The target is an alphaproteobacterial protein containing an IclR-type helix-turn-helix domain. The site of interest spans several helices and the loops beside them, and the binder is a nanobody.

Target sequence: MRDILRSVLLSTARSGRTLTYAELAKQLALQPPHTIHRAGLLLEDLMRDQEAKAEPQLASFVVSRARAGLPTPGFFMLMRELGLYDGPDMGTEARELVEDERARCAQWI

Starting nanobody: EVQLVESGGGVVQPGGSLRLSCAASGFTFEAYDTYWYRQAAGIERELIASILFDGSIWYADSVKGRFTISRDNSENTMYLQMNSLRAEDTGLYYCVKDPYYDDFFRPAQEVWGQGTLVTVSS

All structures and binding effects here are computed, not measured, and may be mistaken. Residues are numbered sequentially along each chain, without an antibody numbering scheme.

At the start, the nanobody's CDR1, CDR2 and framework residue L47 gather around the target's Q31 to T35 stretch, with CDR2 also reaching target A22 and K26. CDR3 extends from target H34 to the surface around G40, S64 and G74. Each variant is made from the incumbent, the best design so far, and compared with it.

## Y101T

Binder Y101 only grazes target I36, so what happens when it becomes threonine? Predicted affinity stays about the same, and the starting design remains the incumbent. T101 brushes target I36 and R65, while binder D102 loses its hydrogen bond to the R65 backbone. The ring seems to contribute little in this setting.

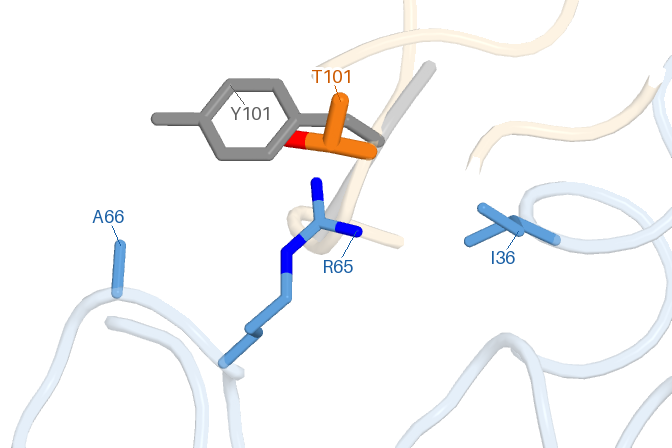
Y101T is shown with the old side chain in gray, the new one in orange, and target I36, R65 and A66 in blue. Each close-up shows one of several predicted models, with close polar atoms joined by dashes; the text counts only contacts that most of the models share.

## F53E/P99T/F104H

Binder F53 rests on target A22, P99 skims H34, and F104 lies against Y21, G40, E44 and G74. What comes of making all three more polar? The variant ranks lower and is set aside. It yields no reliable bound structure, so lost hydrophobic packing is only a plausible explanation, and no single mutation can be blamed.

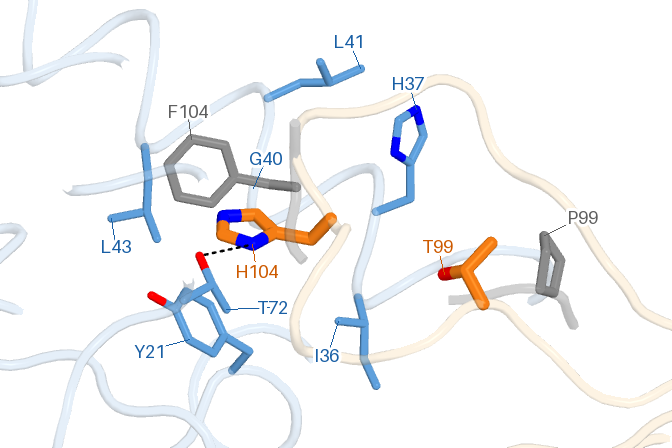
F104H and P99T appear with target residues including Y21, H37 and G40.

## F53S/Y100S/D102E

Suppose serines replace binder F53, on target A22, and Y100, on target I36 and H37, while D102, hydrogen-bonded to target S64 and the R65 backbone, lengthens to glutamate. Which way does the prediction move? The combination is predicted to weaken binding. The variant cannot be placed with confidence, though removing two aromatic rings probably sacrifices buried surface.

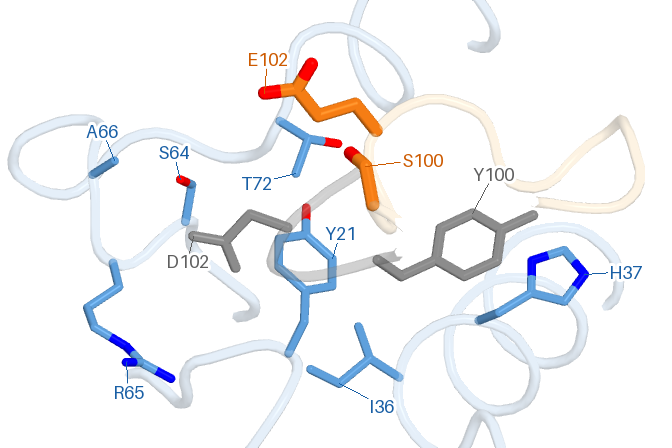
D102E and Y100S are overlaid on the earlier design's pose, near target I36, H37, S64 and R65.

## Y100D

What if only binder Y100 changes, trading its ring against target I36 and H37 for aspartate? Predicted affinity falls, and the incumbent stands. No dependable pose emerges, but placing a charge beside the nonpolar I36 may be costly, because a carboxylate gives up its water reluctantly.

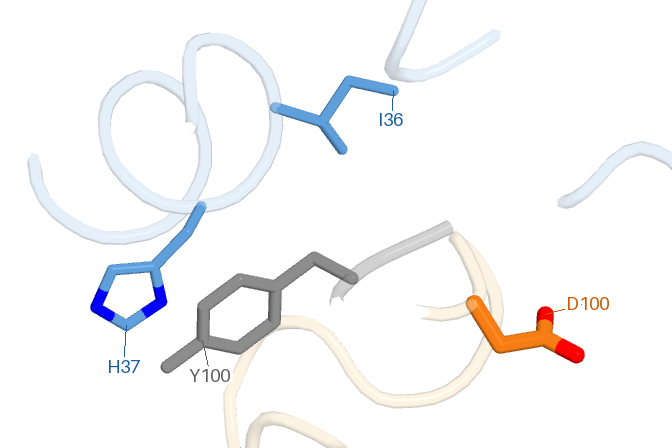
Y100D is seen beside target I36 and H37.

## D98T

In CDR3, D98 forms a hydrogen bond with the backbone of target H34. Can threonine, also a hydrogen-bonding residue, do the job? D98T ranks lower and is dropped. Its contacts are uncertain; perhaps the short, branched side chain cannot reach where the carboxylate does.

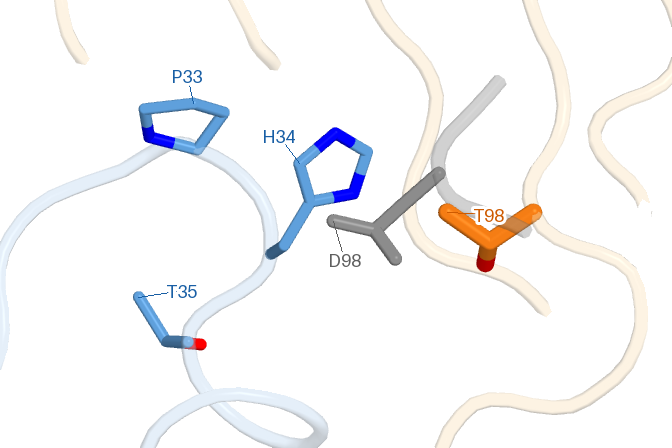
D98T is drawn with target P33, H34 and T35.

## Y100N/D102E/A108P

Binder Y100 covers target I36 and H37, D102 engages target S64 and R65, and A108 has no consistent partner. How do asparagine, glutamate and proline fare in their places? Predicted affinity rises, and all three mutations pass into the new incumbent.

N100 still touches target I36. E102 keeps the hydrogen bond to target S64, loses the one to R65, and now also lies against Y21, I36 and T72. P108 settles onto target H34 and H37. Elsewhere, the backbones of binder Y101 and D103 form hydrogen bonds with target H37, F104 reaches target M47, and W58 loses its hydrogen bond to target Q31.

Glutamate's reach and proline's rigidity may together seat CDR3 more closely, but the credit cannot be divided. D102E has already appeared in a lower-ranking variant, so its company matters.

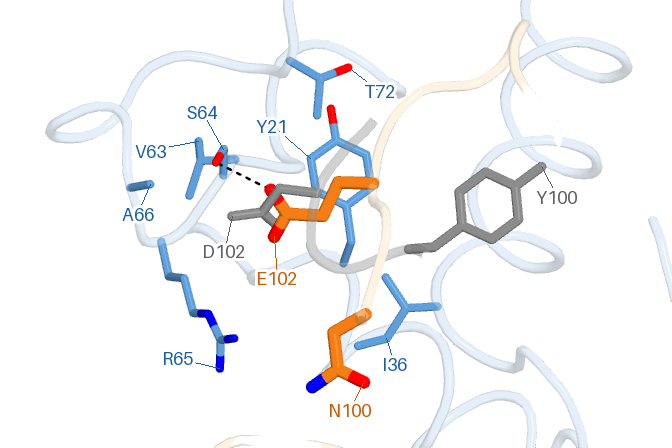
D102E and Y100N are shown among target residues including Y21, I36, S64 and T72.

## D33R

Binder D33, hydrogen-bonded to target T35 at the start, now only brushes it. What does arginine do at this CDR1 position? It is predicted to weaken binding greatly. With no trustworthy pose, the contacts offer no explanation, although a long, positive side chain might crowd the interface or disturb the binder's own loops.

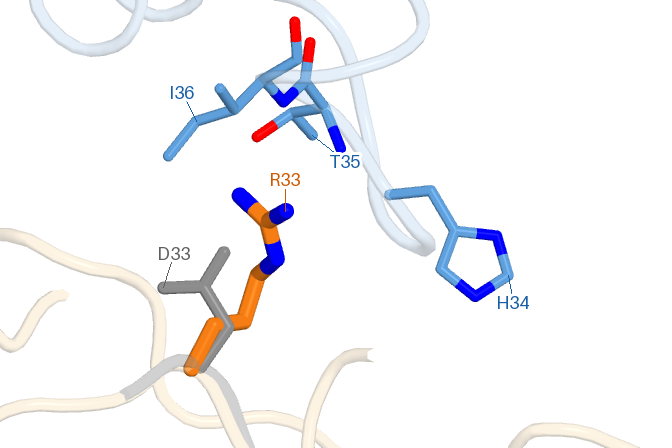
D33R is superimposed on the earlier design's pose, beside target H34, T35 and I36.

## E102T

Binder E102 stretches across target Y21, I36, S64 and T72, with a hydrogen bond to S64. How does threonine compare? This variant ranks far lower, so glutamate stays. No convincing complex is modelled, but threonine is shorter and uncharged, and probably cannot both cover that surface and reach the serine.

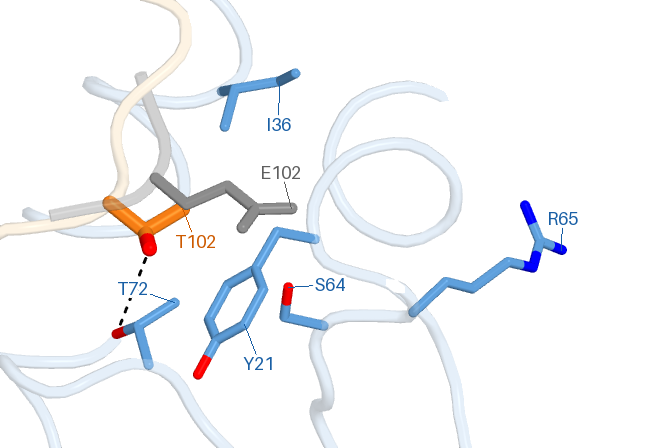
E102T appears with target Y21, I36, S64, R65 and T72.

## F104L

The ring of binder F104 nestles among target Y21, G40, L43, E44, M47, G74, F75 and L78. Is leucine, another hydrophobic residue, interchangeable with it? Predicted affinity falls, and phenylalanine is retained. L104 holds on to only target G40 and G74. Glycines leave room on a helix surface, and a broad ring appears to fill that room more completely than leucine does.

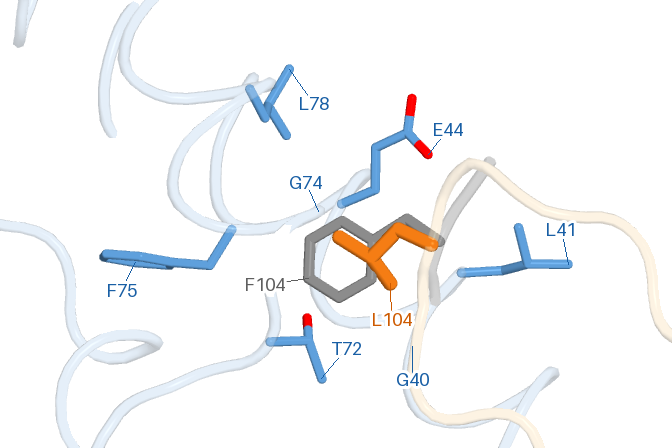
F104L is shown with target residues including G40, E44, G74 and L78.

## W58Y

In CDR2, W58 leans on target P32. What follows from exchanging it for the smaller aromatic tyrosine? The mutation is predicted to strengthen binding, and this variant becomes the incumbent. Y58 lies against both Q31 and P32 of the target. Aromatic faces pair well with proline rings, and tyrosine may fit this loop more neatly than bulky tryptophan.

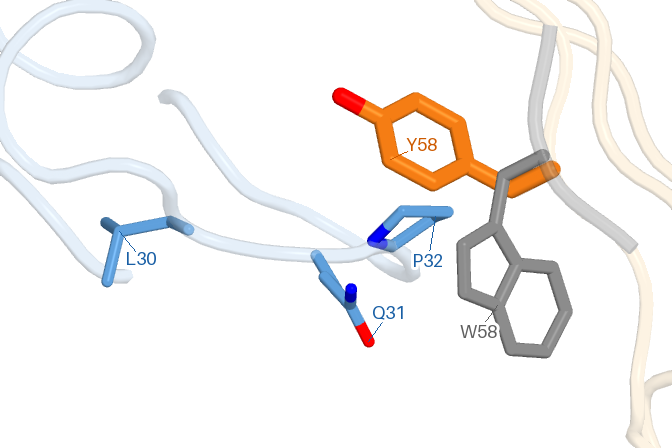
W58Y is seen next to target L30, Q31 and P32.

## E102R/F104M/R106Q

Binder E102 sits between target Y21, I36, S64 and T72, F104 fills the space around target G40 and G74, and R106 just reaches target H37. What if they become arginine, methionine and glutamine? Predicted affinity falls steeply, and none is kept. The binding mode is unresolved. Earlier single mutations cast suspicion on positions 102 and 104, but this variant cannot separate the three effects.

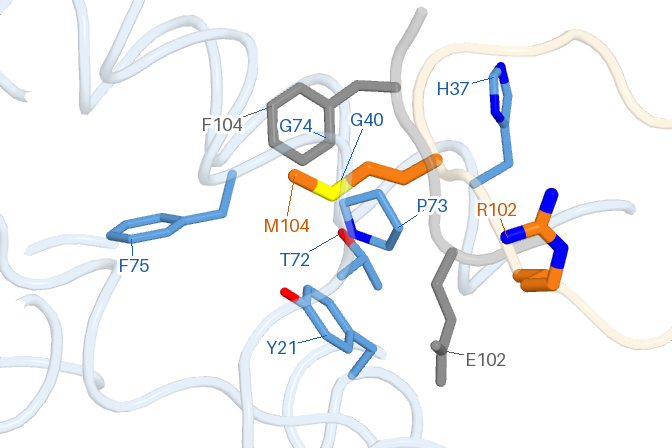
F104M and E102R are drawn with target residues including Y21, G40, T72 and G74.

## L52Q

Binder L52 makes only glancing contact with target P32. Does a polar glutamine change matters? The variant ranks about level with the incumbent, which keeps its place. Q52 gains a hydrogen bond to target K26, while binder Y58 loses its packing against target Q31. These changes may cancel, and an exposed hydrogen bond often earns little because water is an equally good partner.

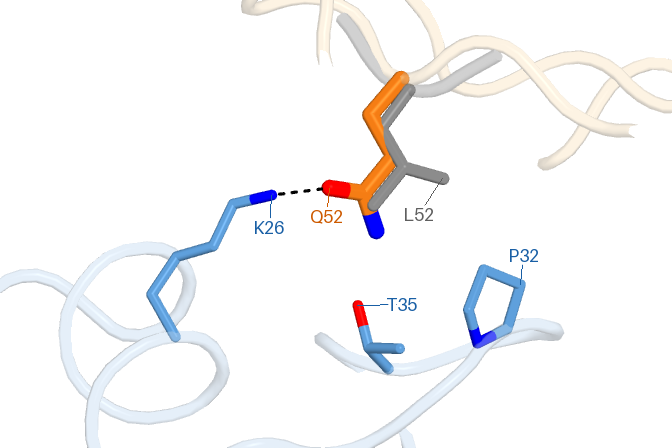
L52Q appears alongside target K26, P32 and T35.

## Y58L

Binder Y58 covers target Q31 and P32. What does a further step down in size, to leucine, bring? It is predicted to weaken binding sharply, so tyrosine stays. L58 touches P32 alone. In CDR3, F104 gains target Y21 and loses L78, while F105 gains target E44. Since both tryptophan and tyrosine serve at position 58, the likely lesson is that this target loop prefers a flat aromatic face.

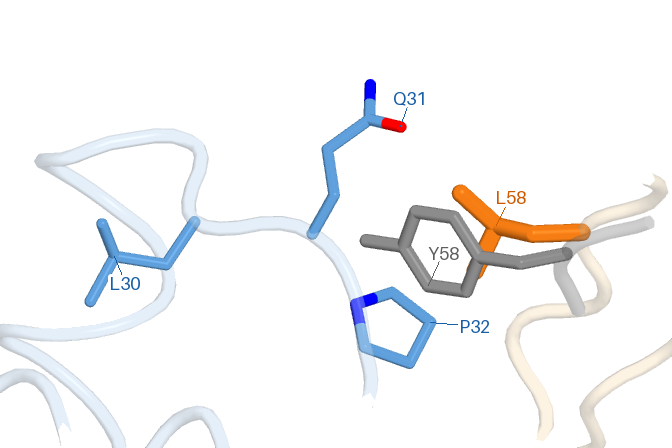
Y58L is shown against target L30, Q31 and P32.

## P99D

Binder P99 has no persistent contact with the target in the incumbent. What might aspartate do there? Predicted affinity rises markedly, and P99D is carried into the new incumbent. D99 has no persistent target contact either, and the only gain is that binder Y101 now rests against target H37. That hardly explains so large an effect. Releasing proline's backbone constraint, or adding a charge, may favor a better CDR3 shape.

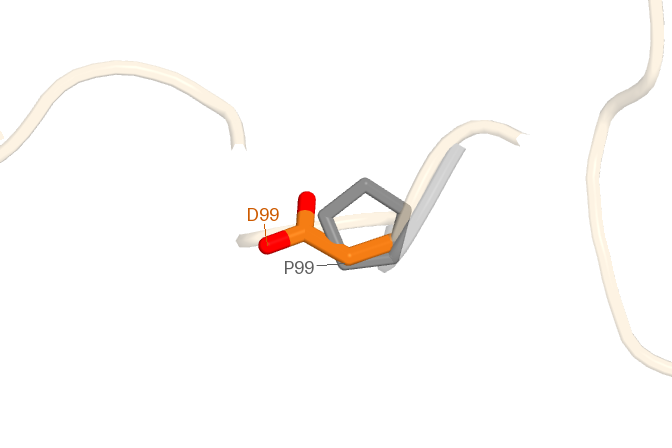
P99D is shown with no target residue close enough to be drawn.

## F53T/D54A/D103N

Binder F53 covers target A22 and I36, and D54 forms a salt bridge with target K26. Binder D103 hydrogen-bonds to target T72 and the G74 backbone, and through its own backbone to H37. How do threonine, alanine and asparagine perform instead? The variant ranks far lower and is discarded.

T53 and A54 scarcely reach their former partners, and N103 retains only the backbone bond to target H37. Binder S56 also loses its hydrogen bond to target K26, Y101 its packing against H37, and E102 its packing against T72. Loosening CDR2 and CDR3 at once probably accounts for the drop, though each mutation's share is unknown.

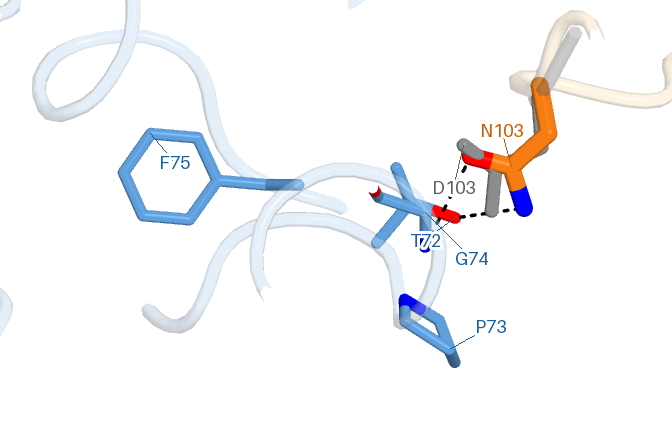
D103N is seen with target T72, P73, G74 and F75.

## Y35S/D98H/D103L

Binder Y35 lies on target P33 and hydrogen-bonds to the H34 backbone, D98 also bonds to target H34, and D103 links to target H37, T72 and G74. Where do serine, histidine and leucine lead? Predicted affinity falls a long way, leaving the incumbent unchanged. No reliable pose is available, but all three mutations replace hydrogen-bonding side chains, and their combined disruption is a reasonable suspect.

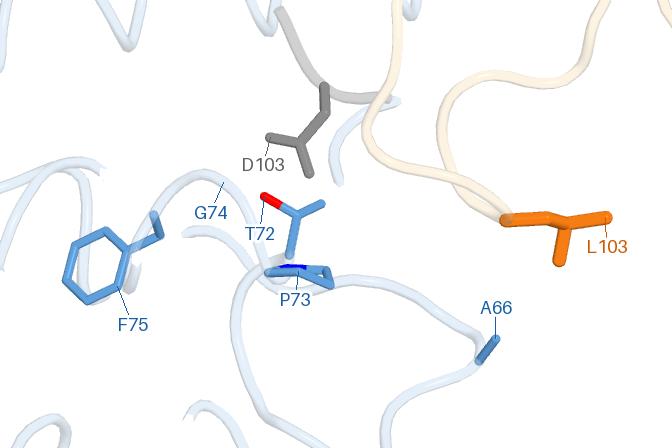
D103L is laid onto the earlier design's pose, near target residues including T72, P73 and G74.

## What the target wants

The best design overall carries W58Y/P99D/Y100N/D102E/A108P. It ranks far higher than the starting nanobody, and its interface is predicted with confidence.

Final sequence: EVQLVESGGGVVQPGGSLRLSCAASGFTFEAYDTYWYRQAAGIERELIASILFDGSIYYADSVKGRFTISRDNSENTMYLQMNSLRAEDTGLYYCVKDDNYEDFFRPPQEVWGQGTLVTVSS

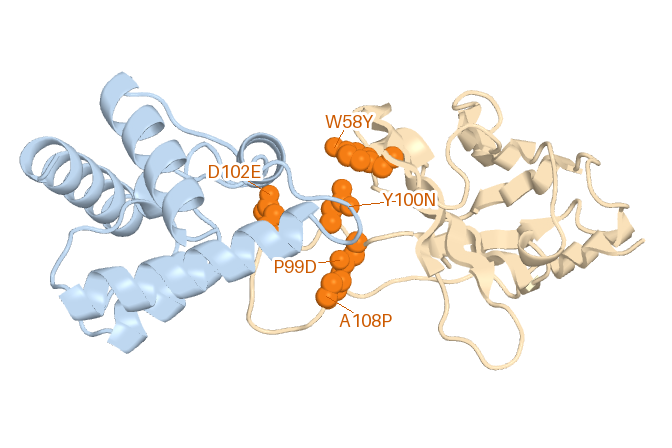
The whole final complex shows the target in pale blue and the binder in pale orange, with side chains that differ from the start as orange spheres.

Against the target's Q31 and P32, the predictions favor an aromatic residue at binder position 58, with tyrosine ahead of tryptophan and far ahead of leucine. Around target G40 and G74, they favor phenylalanine at binder 104. Binder 102 suits a long, acidic glutamate that spans target Y21, I36 and T72 while bonding to S64, and binder 98 favors aspartate over threonine beside target H34. Aspartate is also strongly favored over proline at binder 99, apparently through an indirect effect.

Other preferences rest on grouped mutations and are less certain. These include binder Y35 on target P33, F53 on target A22 and I36, D54 paired with target K26, and D103 bonded to target T72 and G74. The same caution applies to binder N100 beside target I36 and P108 against target H34 and H37.

The predictions argue against arginine at binder 33, aspartate at 100, threonine at 102, and leucine in place of the rings at 58 and 104. Overall, they favor a binder that sets aromatic faces against the target's prolines and glycines and holds CDR3 in place with well-positioned hydrogen bonds.